How does a small helical protein hold on to a surface where greasy and polar groups sit side by side? That was the problem posed by this site on the bacterial cell division protein BolA, where isoleucine, methionine and tyrosine lay among histidines and charged side chains.

Our target was this BolA sequence: MSAAMVEQIRERLQQALAPSALEVLDEGYKHAGHANEGKGHFHVRIVSEAFAGQLSIKRHRLVYAALQGLMDNGIHALSIDAKAPGE

We began with this 78-residue minibinder: MTIQQKVQASLDKIWEFSLQMFKKGTEAGKRAALAFTDQHMKAMKKEFDATKDKIARAKGEFTFNLQVAELVHIIRAA

Computed backbone of the complex, before any changes:
């Protein structure tokens, strides 16, 4: 279920990146009435010191690395807003 | 190596190479990153085609394609 996936994503990101702010949203509702309705579309807004001084490409990689093993099932699309504190 | 392990090894390589090319800040660097990614996509297609476990193949293809699409998007948006 998508609520369980949200909690799994949150746990992985908390453990890997120790964020000072973290929001994980199930955005499956944006596809209501479409073929992708209810599929695992998630948005991650994350603030972490791990992103300080890092280019966007590295920040995205850090997020995907934290979710390794979880990406095999249940995540169809992932959008990421990754910032360092004070950004 | 399992198909999942091959997927992760390929992703590690394309993300790291793309990061190094992205640091250059040039159009040639972007093209090099995209070409390297395409090379890995073709290699992984052969690995998926050789994978008899259809469930493992489907999961690997999904994970690989999701991250490749995101990487390409990041490169083109810069």
């Amino acid at each position: 279920m998508s609520a369980a996936m949200v909690e799994q994503i949150r746990e992985r990101l908390q453990q890997a990146l120790a964020p000072s702010a973290l929001e994980v949203l199930d955005e499956g509702y944006k596809h209501a009435g479409h073929a992708n309705e209810g599929k695992g579309h998630f948005h991650v807004r994350i603030v972490s010191e791990a992103f300080a001084g890092q280019l966007s490409i590295k920040r995205h990689r850090l997020v995907y690395a934290a979710l390794q093993g979880l990406m095999d099932n249940g995540i169809h699309a992932l959008s990421i807003d990754a910032k360092a504190p004070g950004e | 190596m399992t198909i999942q392990q091959k997927v992760q090894a390929s992703l590690d390589k394309i993300w790291e190479f793309s990061l190094q090319m992205f640091k250059k800040g040039t159009e040639a660097g972007k093209r090099a990153a995209l070409a390297f990614t395409d090379q890995h996509m073709k290699a992984m297609k052969k690995e998926f085609d050789a994978t008899k476990d259809k469930i493992a193949r489907a999961k690997g293809e999904f994970t690989f394609n999701l991250q490749v699409a995101e990487l390409v998007h990041i490169i083109r948006a810069a």

Every structure and every effect on binding here was computed, and none was measured. Each step made one or more swaps in the working design, meaning the best binder so far.

## Step 1: S18E and E70V

The binder's S18, on helix 1, grazed BolA's I57, while E70, on helix 3, hydrogen-bonded to BolA's H60 and lay against its Y64. Relative to the working design, S18E with E70V seemed to disfavor complex formation. No reliable pose emerged. Losing the hydrogen bond may have hurt, but the two swaps could not be separated.

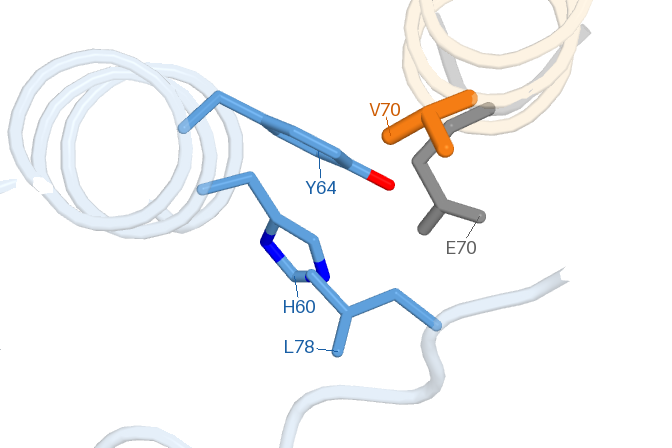
E70V, overlaid on the earlier pose, with the old side chain gray, the new one orange and target H60, Y64 and L78 blue. In every panel, a dashed line is a polar contact in that particular model; only those that persist from model to model count as bonds in the text.

## Step 2: E70D

E70D shortened that same acid, beside BolA's H60 and Y64, by one carbon. The variant was predicted to perform far better and became the working design. D70 hydrogen-bonded to both residues, and the binder's L66 gained contact with BolA's Y64 and A77. The shorter side chain probably placed its carboxylate where both partners could reach it.

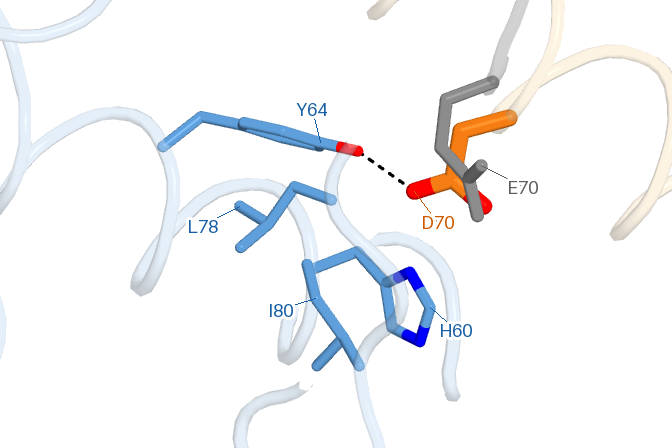
E70D with target H60, Y64, L78 and I80.

## Step 3: Q67V

Q67V replaced a helix 3 glutamine resting on BolA's Y64. By prediction, it left the binder holding on much less tightly. Valine still touched Y64, so the contacts did not explain the loss, though β-branched residues tend to sit poorly in helices.

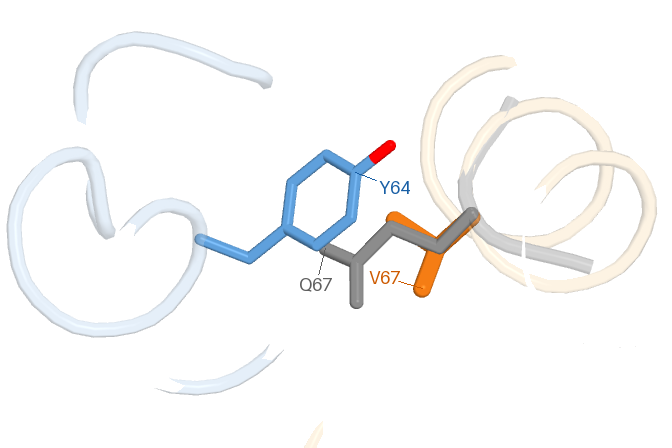
Q67V beside target Y64.

## Step 4: F62H, T63V and L71I

Along helix 3, F62 lay against BolA's H76, T63 brushed its M71 and D72, and L71 met its I57. The predicted consequence of swapping all three was strengthened binding, and they were carried forward. H62 kept the H76 contact and hydrogen-bonded to the target backbone at I75 and H76. V63 settled against M71 and D72, while I71 had no lasting partner. A polar ring plausibly suited the loop's backbone, but no swap could be credited alone.

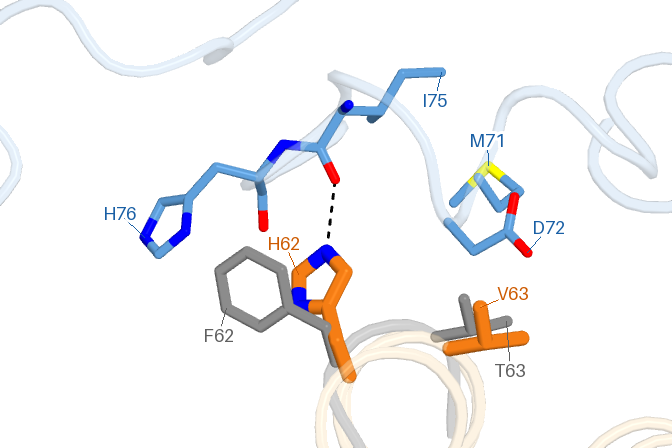
F62H and T63V with target M71, D72, I75 and H76.

## Step 5: D38E, M41K and H62N

D38 and M41, on helix 2, made no regular contact with BolA, while H62 held the loop I just described. These swaps seemed to leave complex formation about unchanged, and the working design stayed. Both helix 2 positions remained unengaged, and N62 bonded to the backbone of BolA's M71 and I75. Hydrogen bonding may therefore have mattered more here than a ring.

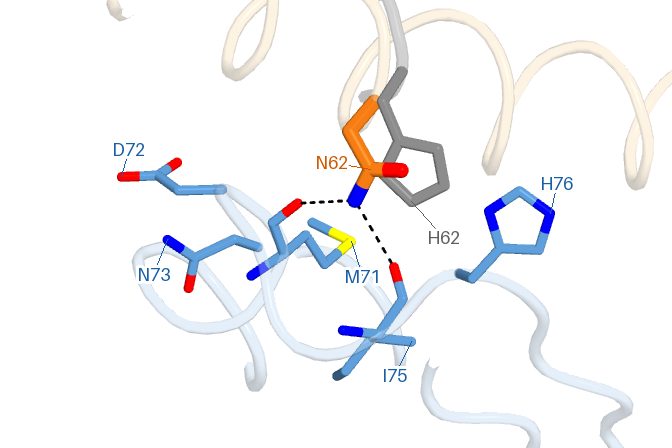
H62N with target M71, D72, I75 and H76.

## Step 6: Q4M, Q8N and I74L

On helix 1, Q4 had no stable partner and Q8 skimmed BolA's Q68. On helix 3, I74 covered its S56, I57 and H60. The variant was computed to perform on par with the working design and was set aside. M4 reached BolA's D72 without evident benefit, while N8 and L74 kept the old contacts.

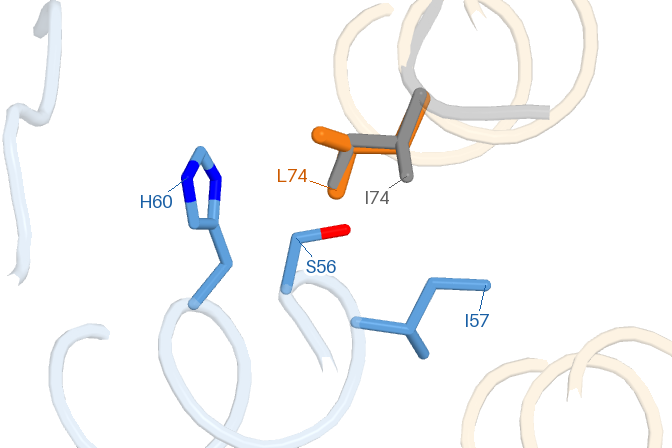
I74L with target S56, I57 and H60.

## Step 7: W15Y, K23V and D70L

W15, on helix 1, spanned BolA's I57, H60, R61 and Y64. K23 grazed its L55, and D70 bonded to its H60 and Y64. These swaps were expected to leave binding far weaker. The complex could not be placed with confidence, perhaps because a broad contact and the neighboring hydrogen bonds were disturbed together.

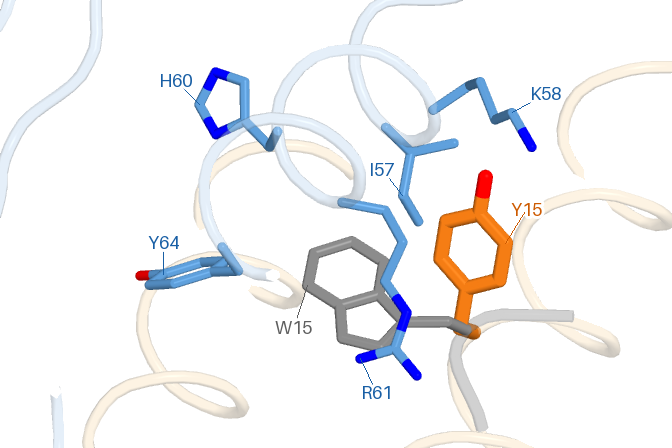
W15Y with target I57, H60, R61 and Y64.

## Step 8: W15Q

W15Q changed only the tryptophan lying across that patch of BolA. The modelled consequence was greatly weakened binding, with no dependable pose. Presumably a slim, polar glutamine could not replace the broad indole surface.

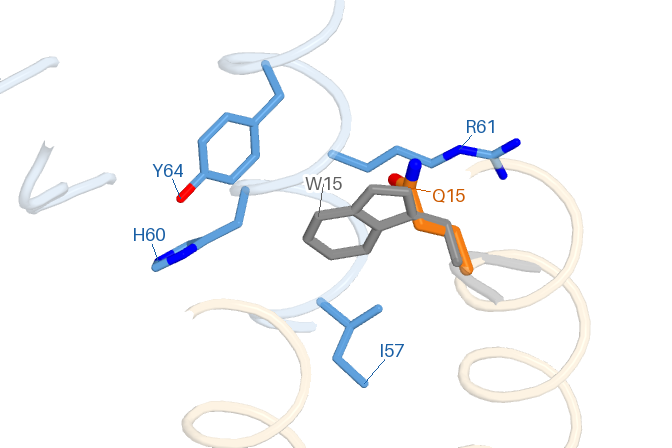
W15Q, overlaid on the earlier pose, with target I57, H60, R61 and Y64.

## Step 9: L66M and I74L

On helix 3, L66 touched BolA's Y64 and M71, and I74 its S56, I57 and H60. The pair of swaps appeared to leave complex formation essentially unaffected and was not kept. M66 retained BolA's M71 and traded Y64 for I75 and A77, while L74 met the same partners as before. Both positions apparently tolerated a similar hydrophobic side chain.

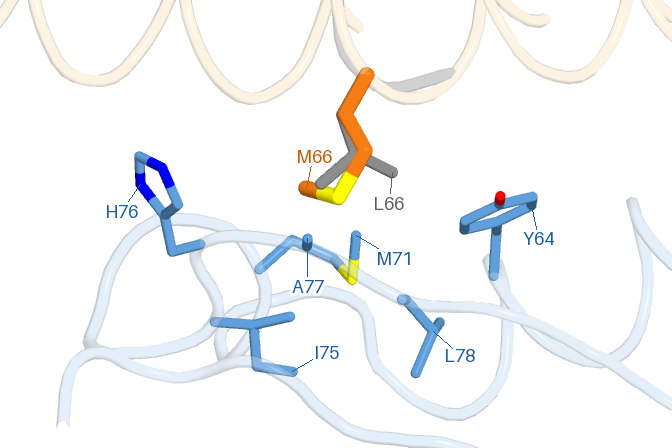
L66M with target Y64, M71, I75 and A77.

## Step 10: D12L and V63L

D12, on helix 1, was then only just in reach of BolA's R61, and V63 sat against its M71 and D72. With leucine at both positions, the variant performed far worse in the prediction. L12 hardly met R61, and L63 kept only M71. Removing an acid near arginine, or adding bulk beside the loop, could have been responsible.

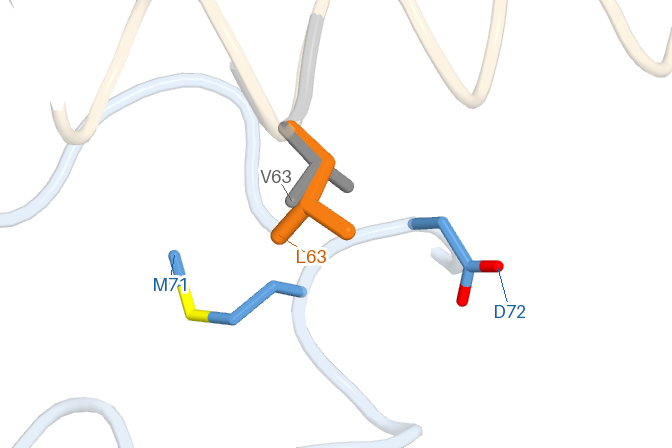
V63L with target M71 and D72.

## Step 11: F22Y and I74L

F22, on helix 1, leaned on BolA's L55 and I57, and I74 on its S56, I57 and H60. The swaps left predicted binding about as tight, so the working design stood. Y22 kept both partners, while L74 lost S56. The added hydroxyl seemed to offer little.

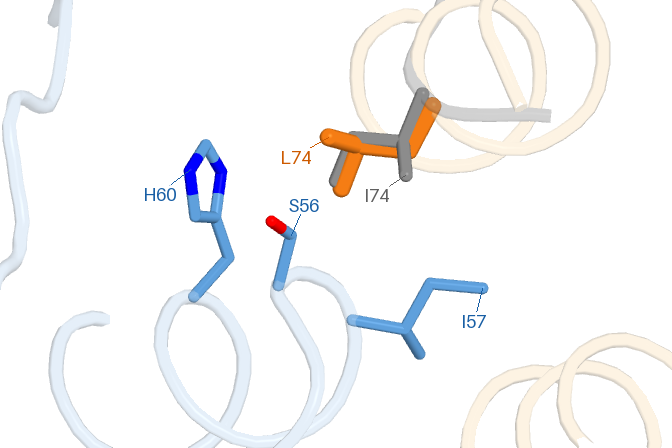
I74L beside target S56, I57 and H60.

## Step 12: W15Y and D70I

These swaps replaced the tryptophan and the aspartate that shared BolA's H60 and Y64. The computed consequence was much weaker binding. No trustworthy pose was available, but tyrosine's smaller ring and the inability of isoleucine's side chain to hydrogen-bond were both plausible causes.

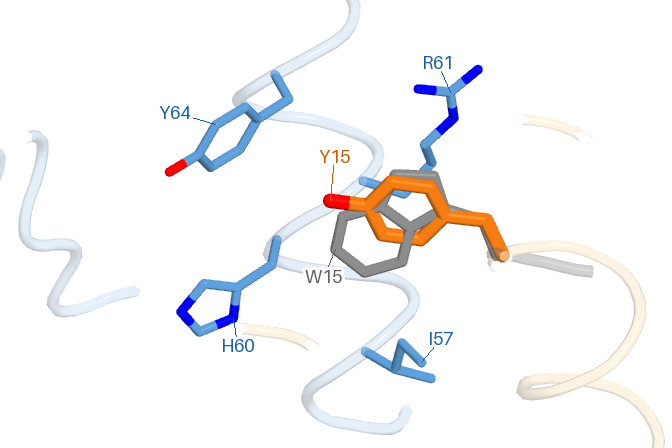
W15Y among target I57, H60, R61 and Y64.

## Step 13: L19N and F22L

On helix 1, L19 touched BolA's K58, and F22 its L55 and I57. Together the swaps seemed to favor complex formation, and both entered the working design. N19 and L22 now met BolA's I57, as did the binder's S18 and I71. D12 formed a salt bridge with BolA's R61, although H62 lost its bond to the H76 backbone of the target. Less bulk may have let the binder close around I57.

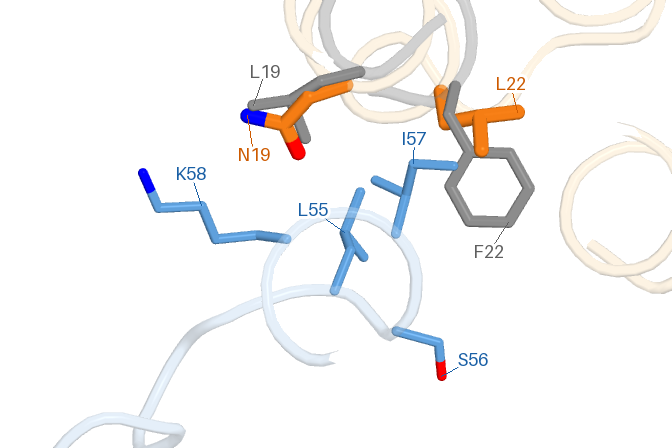
L19N and F22L with target L55, S56, I57 and K58.

## Step 14: W15L, N19W and Q67W

W15 still covered its patch, with N19 on BolA's I57 and Q67 on its Y64. This variant was predicted to perform far worse than the working design. L15 lost BolA's H60, while W19 added its K58 and W67 its M71 and L78. Tryptophans elsewhere apparently could not make up for W15, and may have done harm themselves.

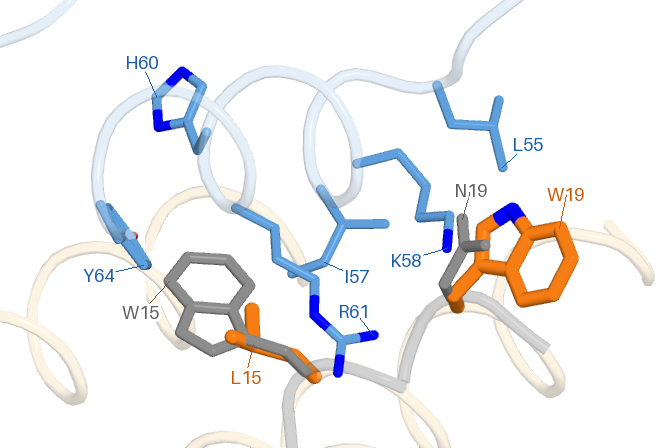
W15L and N19W with target I57, K58, H60, R61 and Y64.

## Step 15: Q67V, D70L and I71Y

On helix 3, Q67 rested on BolA's Y64, D70 bonded to its H60 and Y64, and I71 touched its I57. The swaps left the modelled binder holding far less tightly, with no convincing pose. Q67V had already been costly alone, and removing the carboxylate probably added to the damage.

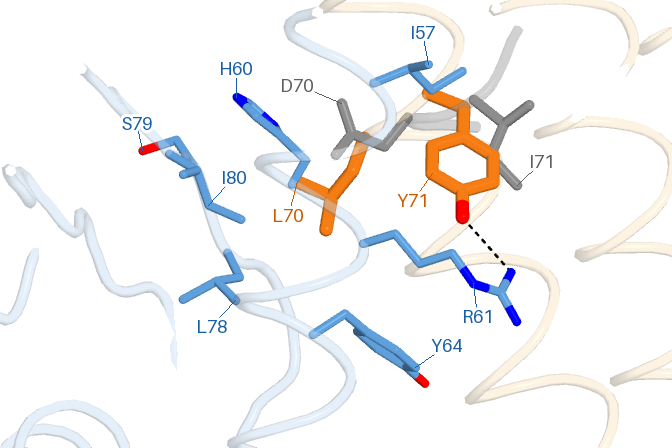
D70L and I71Y with target I57, H60, R61 and Y64.

## Step 16: Q5E, N19D and I74L

Q5, on helix 1, had no steady partner, while N19 and I74 both touched BolA's I57. The predicted consequence was preserved binding, and the swaps were not adopted. E5 stayed unengaged, and D19 and L74 kept the existing contacts, although the binder's I71 slipped off I57. Position 19 seemed able to accept a charge.

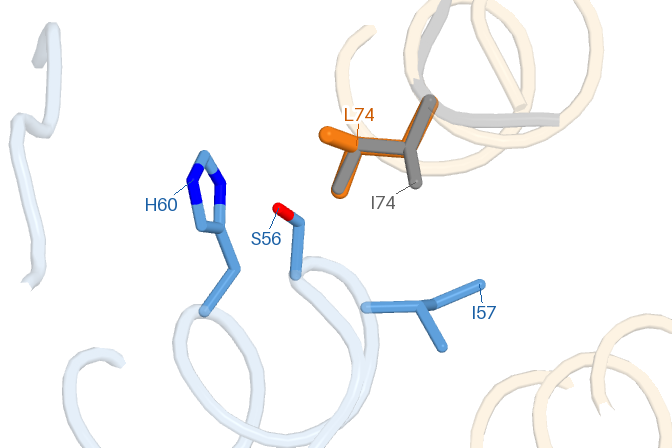
I74L against target S56, I57 and H60.

## What BolA wanted from a binder

The best design came from step 13 and ranked far above the start, carrying L19N, F22L, F62H, T63V, E70D and L71I.

Its sequence was: MTIQQKVQASLDKIWEFSNQMLKKGTEAGKRAALAFTDQHMKAMKKEFDATKDKIARAKGEHVFNLQVADIVHIIRAA

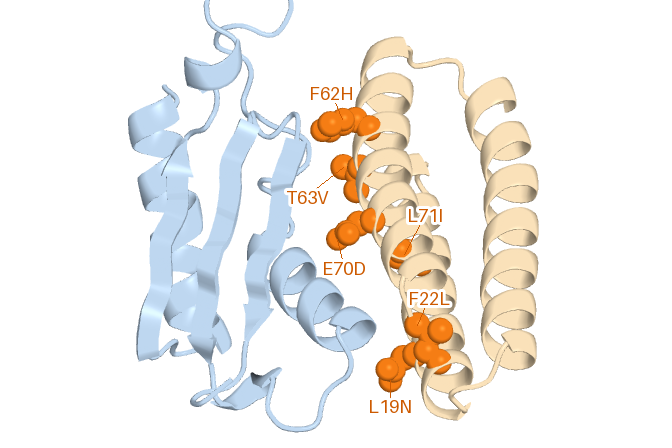
The final complex, with the target pale blue, the binder pale orange and side chains that differ from the start as orange spheres.

So what should you take away? The predictions favored a tryptophan at binder position 15, spread over BolA's I57, H60, R61 and Y64, and a short acid at 70, bonding to H60 and Y64. Glutamine at 67 was strongly preferred to valine. Those lessons rested on single swaps.

More tentatively, they favored a hydrogen-bonding side chain at 62 and valine at 63 against the target's loop, with modestly sized residues at 19 and 22 around its I57. Medium hydrophobic side chains served at 66 and 74, and the binder's D12 and E16 paired with BolA's R61.

As for what to avoid, every variant that replaced W15, put a hydrophobic residue at 70 or placed valine at 67 had weaker predicted binding, as did the pairing of leucines at 12 and 63.